The target is a globin domain-containing protein from Bacteroidota, and the sequence used may be a single domain of it. The site is a largely helical surface that mixes nonpolar side chains with polar and charged ones.

Target sequence: MNEHQILKIKNSWSIISLNHKEIGLAFYNRLFEMAPGVRHLFKGDIHTLAGKLTMILAYVVSKVDRYEEIIDKVRHLGQRHNVYGAAPEHYDVVGACLIATLREALQDQWDAETEKAWVTAFTIIKQNMLEGQMAEV

The starting design is a 63-residue minibinder with four helices: SPPSDFESLSDYTLVAILYFAAHLGADFDIEALRELARRFRESGNTRAARLVRALIEAVEREQ

Here is the predicted structure of the unmutated complex.
């Protein structure tokens, strides 16, 4: 990722964070609209999952200029869940939903460069998740 | 775009959402997941059924 893309991510996140204290909840609400009936498969309070996602996004943004610091954690997460056998295309559905959520939150300030920056960031995360899933310890 | 080996976009999307939520430590209704896997198998969506069963096994192992 180049400096311009990093700036686009940090600036868009700043605006989103000021206006949307629980962006993770907006993400899960969009997921439930995309797949009606999925909500009943979950036990407990979706707000906990939403909060975890919001914190993960904030953490990723805080490290986006030094994403090497998060790669090992992302690969470890992939290794931990390698038994799931998830197809790589599953990350594409999640990434698209997240980008649409961020775009809706940023509204008219969302531009093509902002979208490219977030797509690049999620592609890096996806690739490292997949590498972790294939790694053997 | 969903892979060509899924029966529908909504089935593909549903399975993707479940796996993503599992990565974040979601708590699932296991009996509801079993019913979903059964419905996928009965409708001929064998890959989705297999993926949901694998998810159940992984979730139960974490408990």
């Amino acid at each position: 990722m180049n400096e311009h893309q990093i700036l686009k991510i940090k600036n868009s996140w700043s605006i989103i964070s000021l206006n949307h204290k629980e962006i993770g909840l907006a993400f899960y609400n969009r997921l439930f609209e995309m797949a009606p009936g999925v909500r009943h498969l979950f036990k407990g309070d979706i707000h906990t999952l939403a909060g975890k996602l919001t914190m993960i996004l904030a953490y990723v943004v805080s490290k986006v200029d030094r994403y090497e610091e998060i790669i090992d954690k992302v690969r470890h997460l992939g290794q931990r869940h390698n038994v799931y056998g998830a197809a790589p295309e599953h990350y594409d559905v999640v990434g698209a939903c997240l980008i649409a959520t961020l775009r809706e939150a940023l509204q008219d300030q969302w531009d093509a460069e902002t979208e490219k920056a977030w797509v690049t960031a999620f592609t890096i995360i996806k690739q490292n998740m997949l590498e972790g899933q294939m790694a053997e310890v | 775009s969903p892979p060509s080996d899924f029966e529908s976009l909504s089935d593909y999307t549903l399975v993707a959402i479940l796996y993503f939520a599992a990565h974040l430590g979601a708590d699932f209704d296991i009996e509801a997941l079993r019913e979903l896997a059964r419905r996928f198998r009965e409708s001929g969506n064998t890959r989705a059924a297999r993926l949901v069963r694998a998810l159940i096994e992984a979730v139960e192992r974490e408990q």

Its second helix lies against target F27, Y28, L31, Y84, H90, V93 and V94, and the following loop runs along target L41, F42 and K43. All structures and binding outcomes described here come from a model, and none has been measured. Each variant is made from the running best, initially the starting design, and compared with it.

Variant 1 changes P to L at position 3, F to L at position 28 and A to R at position 58, and is predicted to impair binding. Binder L28 still touches target F42, but position 3 leaves target E89 and position 58 leaves target V83 and Y84. The binder shifts, and its Y12 loses a hydrogen bond to the backbone of target E89. The edits are discarded.

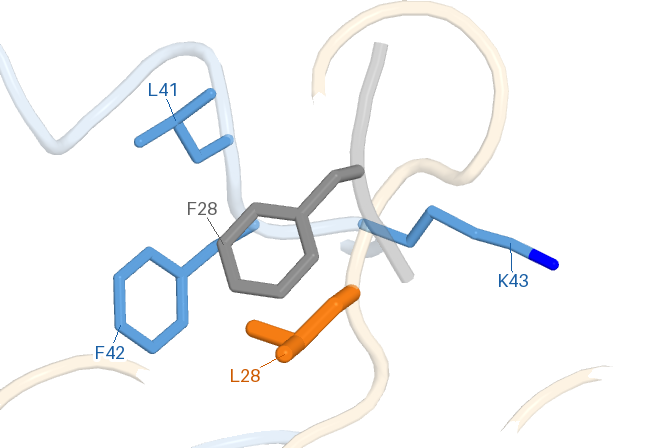
F to L at position 28 beside target L41, F42 and K43, with the old side chain gray, the new one orange and target residues blue. These views use one predicted model apiece and draw its polar contacts as dashes; some don't hold up in repeat predictions, and the text doesn't count them.

Variant 2, with F to M at position 28, D to Q at position 29 and L to Q at position 51, is far inferior by the score. The first two positions had held the binder's loop against target F42 and L41, while the third only grazed target H90. The model cannot place this variant reliably, so the cause is unresolved.

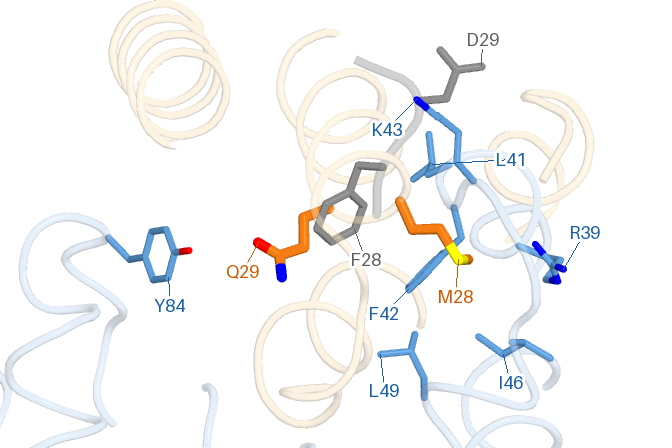
D to Q at position 29 and F to M at position 28, laid onto the earlier design's pose near target L41, F42 and K43.

Variant 3 introduces Y to R at position 12, L to W at position 14 and L to M at position 51, and is expected to enhance affinity. Binder L14 reached only target A35, whereas the broad tryptophan ring also covers G37, V38 and L41. Binder M51 settles against target H90, and binder R12 gives up the hydrogen bond to target E89. Greater burial of nonpolar surface may outweigh that loss. This becomes the running best.

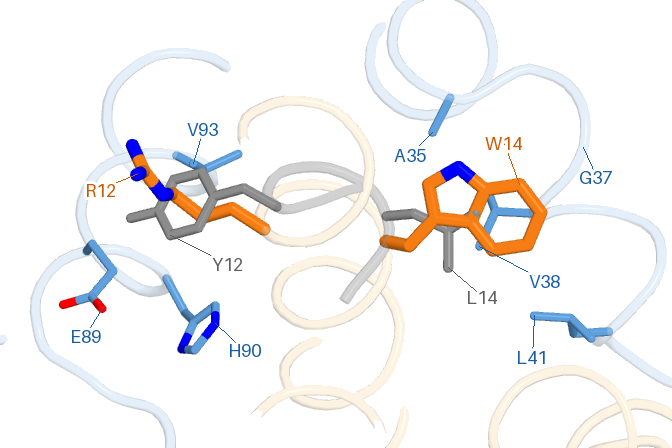
L to W at position 14 and Y to R at position 12, with target A35, V38, L41, E89 and V93.

Variant 4 combines F to I at position 20, F to L at position 28 and A to R at position 58. It is predicted to impair binding severely, and its placement is uncertain. Binder F20 had filled a nonpolar pocket of target F27, Y28, L53 and V94, which isoleucine alone may leave underfilled. The variant is not kept.

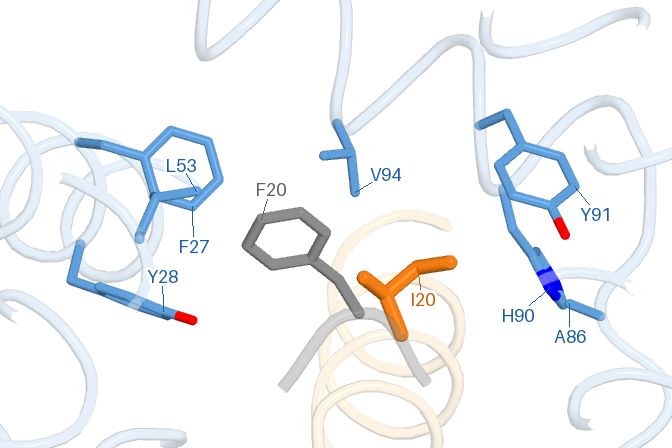
F to I at position 20, with target F27, Y28, L53 and V94.

Variant 5 carries L to I at position 24, A to P at position 26, F to W at position 28 and L to V at position 33. A large reduction in affinity is expected, and no dependable arrangement emerges. These positions had contacted target K52, L49, F42 and L41. Proline could distort the binder's loop, though the four edits cannot be separated.

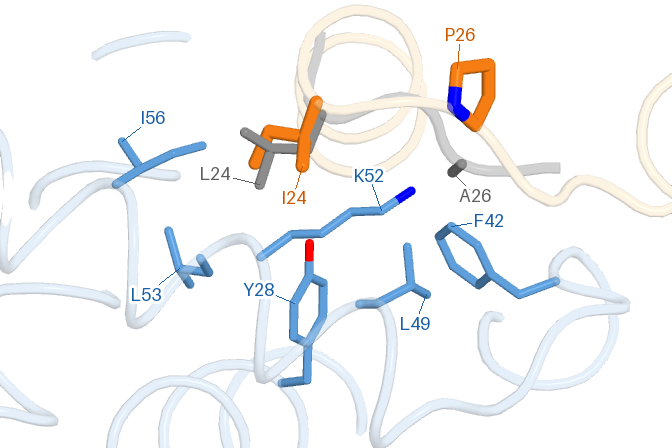
L to I at position 24 and A to P at position 26, near target F42, L49 and K52.

In variant 6, the edits are F to L at position 28, L to I at position 36 and R to M at position 47, and the result is far inferior by the score. Binder L28 keeps target F42 and binder I36 gains target L41. However, uncharged methionine cannot keep the salt bridge from binder R47 to target E89, a plausible contributor to the decline. Variant 3 remains the running best.

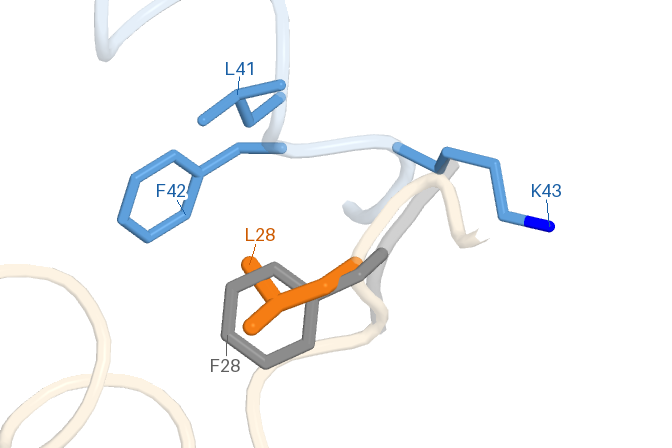
F to L at position 28, with target L41, F42 and K43.

Variant 7 makes F to I at position 20, A to M at position 21 and H to L at position 23, and is predicted to improve binding. The binder shifts, and its I20 now meets target A86, H90, Y91 and V94. Position 21, which touched only target F42, extends to F27, Y28, L31 and V94 as well. Binder L23 keeps target L77 and trades Y84 for H81. The long, flexible methionine appears to fill the space phenylalanine vacates, which may explain the contrast with variant 4. All three edits are carried forward.

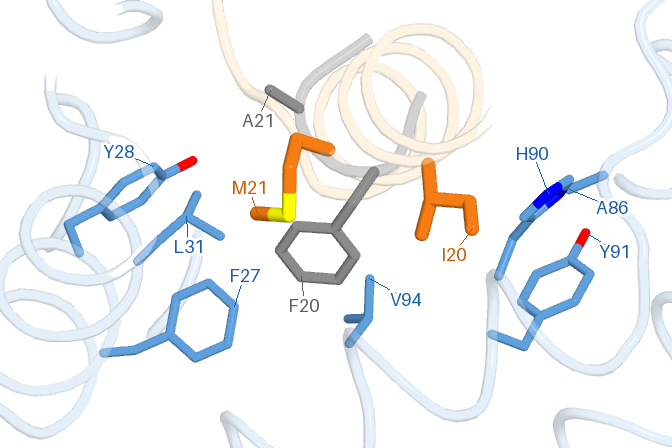
F to I at position 20 and A to M at position 21, among target F27, Y28, L31, H90, Y91 and V94.

Variant 8, comprising L to F at position 18, A to K at position 26 and E to P at position 57, is expected to reduce affinity sharply. Its position on the target is unresolved. Binder L18 and A26 both rested on target F42, where larger side chains may crowd, and proline may disrupt the fourth helix.

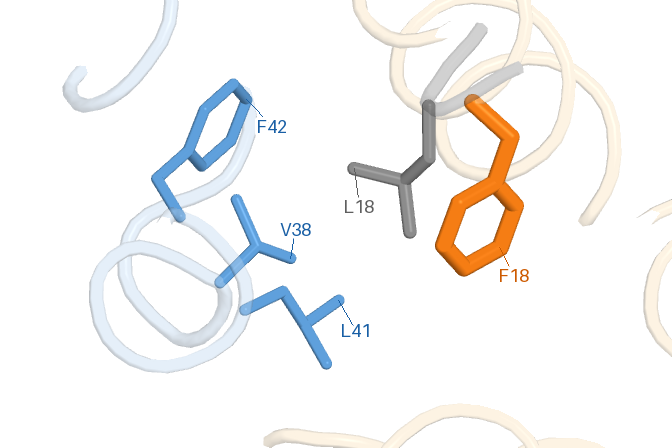
L to F at position 18, near target V38, L41 and F42.

Variant 9 has F to W at position 6, A to Q at position 16, L to V at position 24 and D to E at position 29, and is inferior by the score. Binder W6 moves from target M34 to V38, and the shorter binder V24 keeps target L53 but loses I56. Binder Q16 adds a hydrogen bond to the backbone of target Y84, and binder E29 adds packing on target L41 and K43. These gains apparently do not compensate, and the variant is dropped.

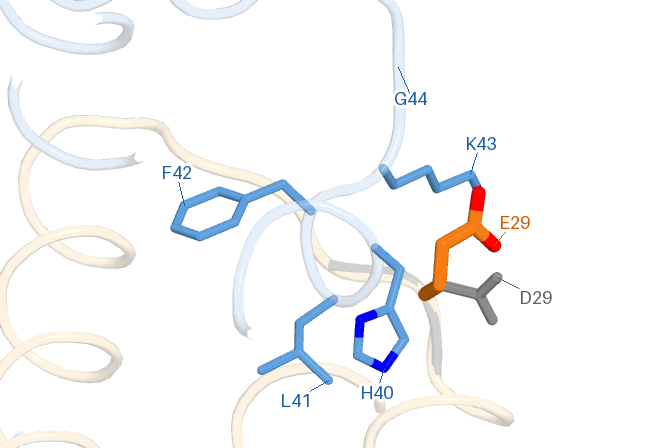
D to E at position 29, beside target L41, F42 and K43.

Variant 10 changes Y to K at position 19, I to A at position 20 and E to V at position 57. Binding is predicted to be greatly impaired. Binder K19 exchanges a hydrogen bond to target H81 for one to the backbone of Y84, and position 57 stays off the interface. Binder A20 loses target A86, H90 and Y91 and scarcely reaches V94, suggesting that a methyl group is too small here.

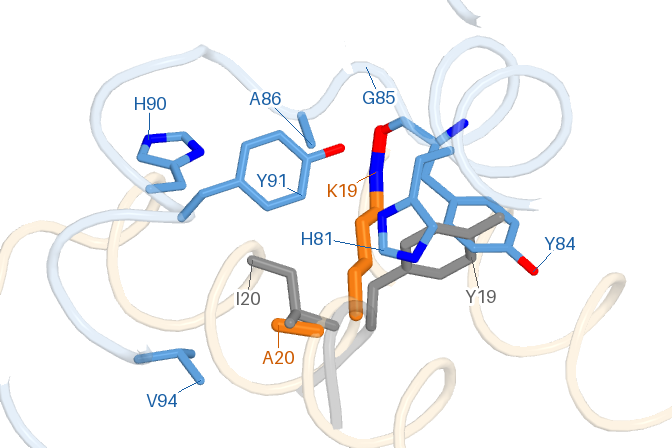
Y to K at position 19 and I to A at position 20, with target H81, Y84, H90, Y91 and V94.

Variant 11, with Y to A at position 19, G to A at position 25 and F to L at position 28, is expected to reduce affinity. Binder A19 loses target H81, binder A25 comes against target K52, and binder L28 keeps target F42 but not L41. Thinner packing or the loss of a flexible loop glycine could be responsible.

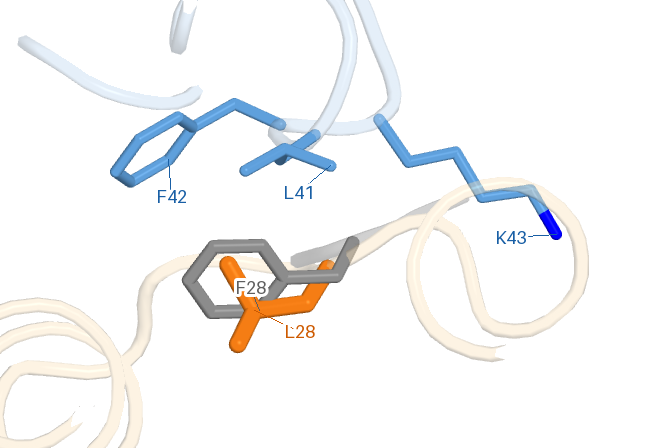
F to L at position 28, near target L41, F42 and K43.

Variant 12 introduces T to N at position 13, A to F at position 16 and G to Q at position 25, and is far inferior by the score. Binder N13 gains a hydrogen bond to target H90, binder F16 spreads from target H90 onto Y84, G85 and A86, and binder Q25 meets target I56. Although binder I20 loses target A86, the contacts do not explain so large a decline.

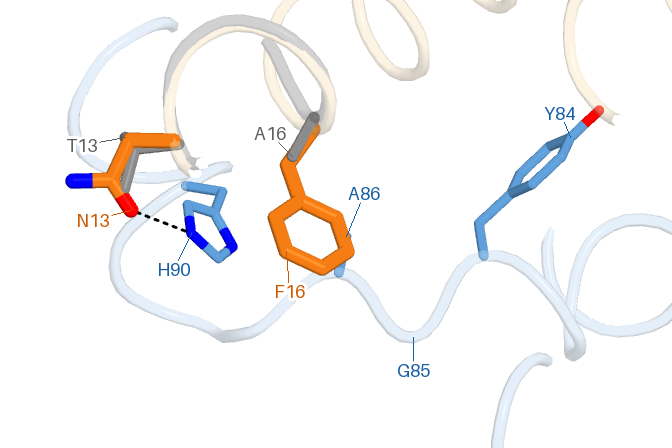
A to F at position 16 and T to N at position 13, with target Y84, G85, A86 and H90.

Variant 13 combines L to I at position 9, L to A at position 24 and F to Y at position 28, and is predicted to impair binding. Binder Y28 preserves the contacts with target L41 and F42, while position 9 loses its faint one with target V93. Binder A24 only skims target L53 and I56, and binder M21 loses target L31 and F42. Looser nonpolar packing is a likely cause, and variant 7 stays the running best.

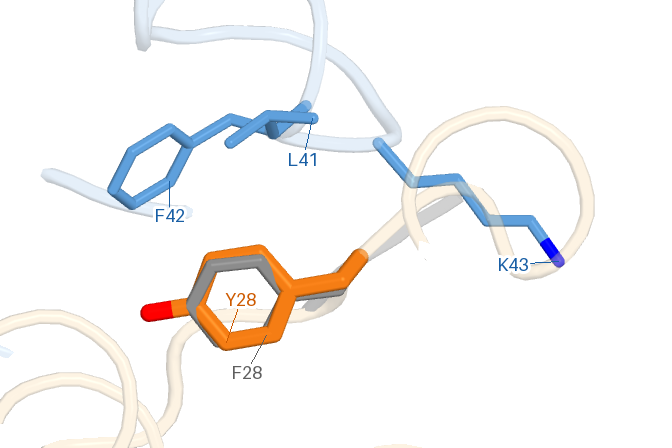
F to Y at position 28, with target L41, F42 and K43.

Variant 14 carries P to L at position 3, R to E at position 12, V to A at position 15 and A to R at position 58. It is superior by the score. Binder L3 gains a nonpolar contact with target M34, binder E12 brushes target H90, and position 15 remains clear of the target. Position 58, formerly just touching target Y84, now lies against H81 and hydrogen-bonds to it, despite the like charge of target R80 nearby. The edits at 3 and 58 made no such contacts in variant 1, so their value may depend on the shifted pose. This is the new running best.

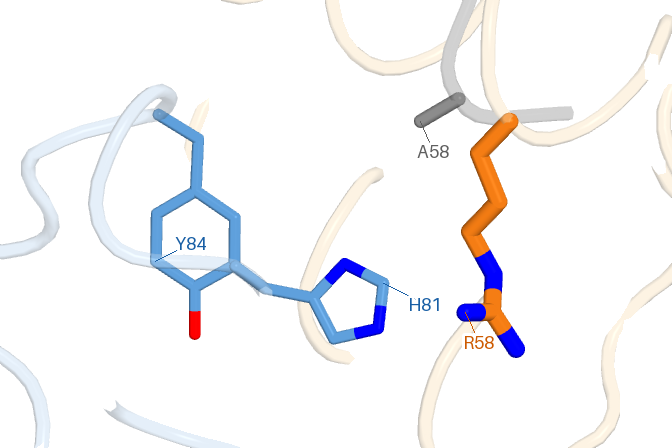
A to R at position 58, with target H81 and Y84.

For variant 15, the edits are P to S at position 2, F to L at position 28 and E to D at position 62, and lower affinity is expected. Binder S2 loses target M34, binder L28 loses target L41, and position 62 makes no contact. Binder L23 and R58 also lose interactions with target H81, which may contribute.

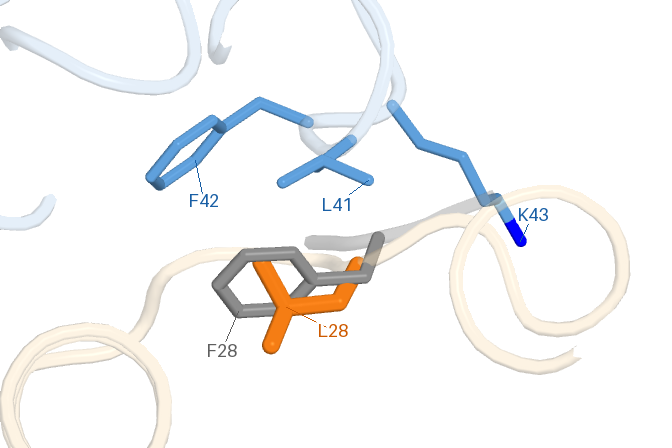
F to L at position 28, beside target L41, F42 and K43.

Variant 16 makes E to G at position 7, F to L at position 28 and N to S at position 45, leaving predicted binding essentially unchanged. Positions 7 and 45 lie off the interface. Binder L28 again keeps only target F42, so this edit alone is unlikely to explain the earlier declines. The running best is retained.

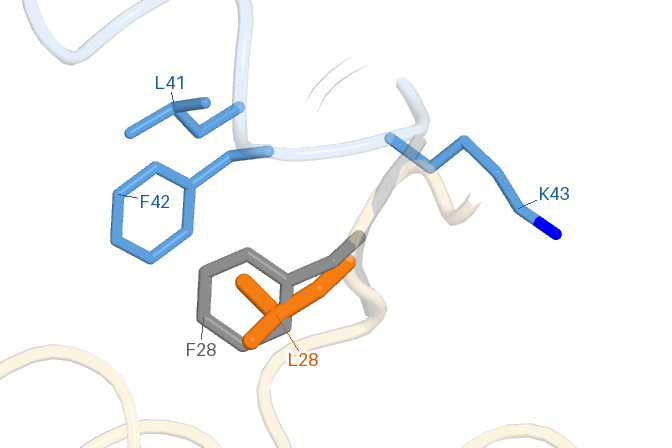
F to L at position 28, shown with target L41, F42 and K43.

Variant 17, with L to I at position 3, S to Y at position 4 and W to V at position 14, is about equal by the score and is not adopted. Binder I3 leaves target M34, and position 4 makes no contact. Binder V14 loses target L31 and A35 and only grazes V38. Binder L18 and M21 pick up target V38 and L31, respectively, perhaps compensating.

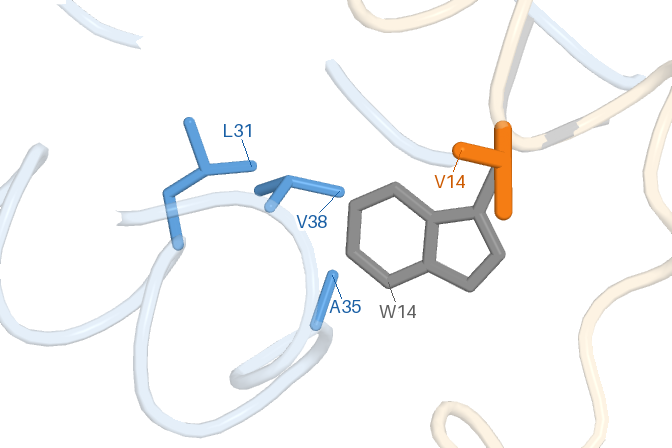
W to V at position 14, near target L31, A35 and V38.

Variant 18 changes W to V at position 14, Y to A at position 19 and F to L at position 28. Little change in affinity is expected. Binder V14 makes almost no contact, binder A19 loses the hydrogen bond to target H81, and binder L28 loses target L41. The contacts do not explain this tolerance, but none of the three aromatic rings seems essential here. The running best stands.

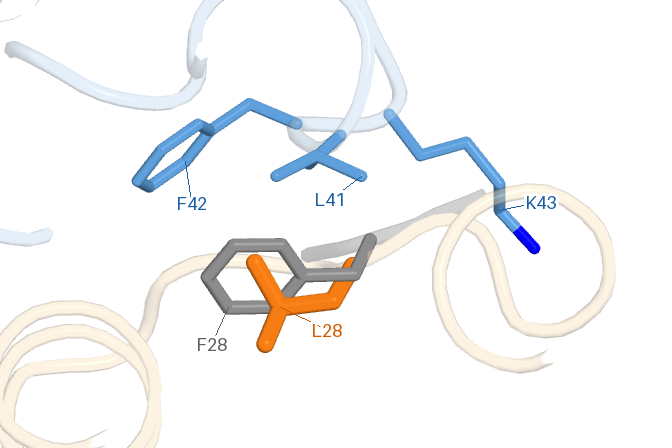
F to L at position 28, alongside target L41, F42 and K43.

Variant 19 has I to L at position 17, A to V at position 26, L to Q at position 33 and E to R at position 62, and is predicted to impair binding greatly. Binder L17 keeps target V94 but loses V93, and the polar binder Q33 largely withdraws from target L41. Binder V26 still meets target F42, position 62 remains clear, and binder L24 loses target L53. Weakened nonpolar packing in several places may account for the result.

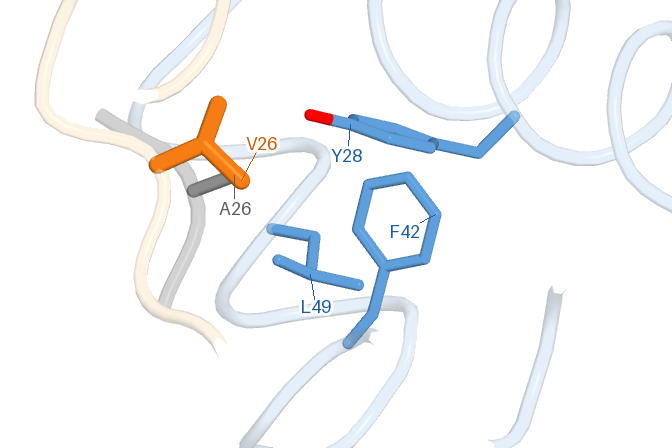
A to V at position 26, with target Y28, F42 and L49.

The overall best is variant 14, which accumulates the edits of variants 3, 7 and 14. It is far superior to the starting design by the score, and its interface is predicted with confidence.

Final sequence: SPLSDFESLSDETWAAILYIMALLGADFDIEALRELARRFRESGNTRAARMVRALIERVEREQ

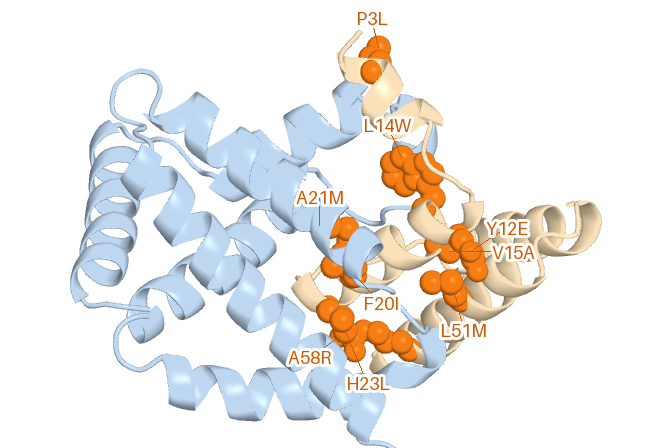
The final complex, with the target pale blue, the binder pale orange and side chains that differ from the start as orange spheres.

For this target, the predictions favor a nonpolar face on the binder's second helix. Binder I17 and I20 cover target V93, V94, H90 and Y91, binder M21 reaches target F27, Y28 and F42, and binder L23 and L24 meet target L77 and L53. The binder's loop pairs its backbone with target L41 and K43, while nonpolar side chains at binder positions 18, 28 and 33 enclose target L41 and F42. At the margins, the favored design places binder P2, L3 and F6 on target M34 and hydrogen-bonds binder R58 to target H81. Positions 14, 19 and 28 can tolerate smaller nonpolar residues.

The predictions disfavor variants that shrink position 20 without enlarging 21, replace binder G25, L24 or L33, or enlarge binder A16 or A26. Because every edit was tested alongside others, these preferences are inferences from combinations.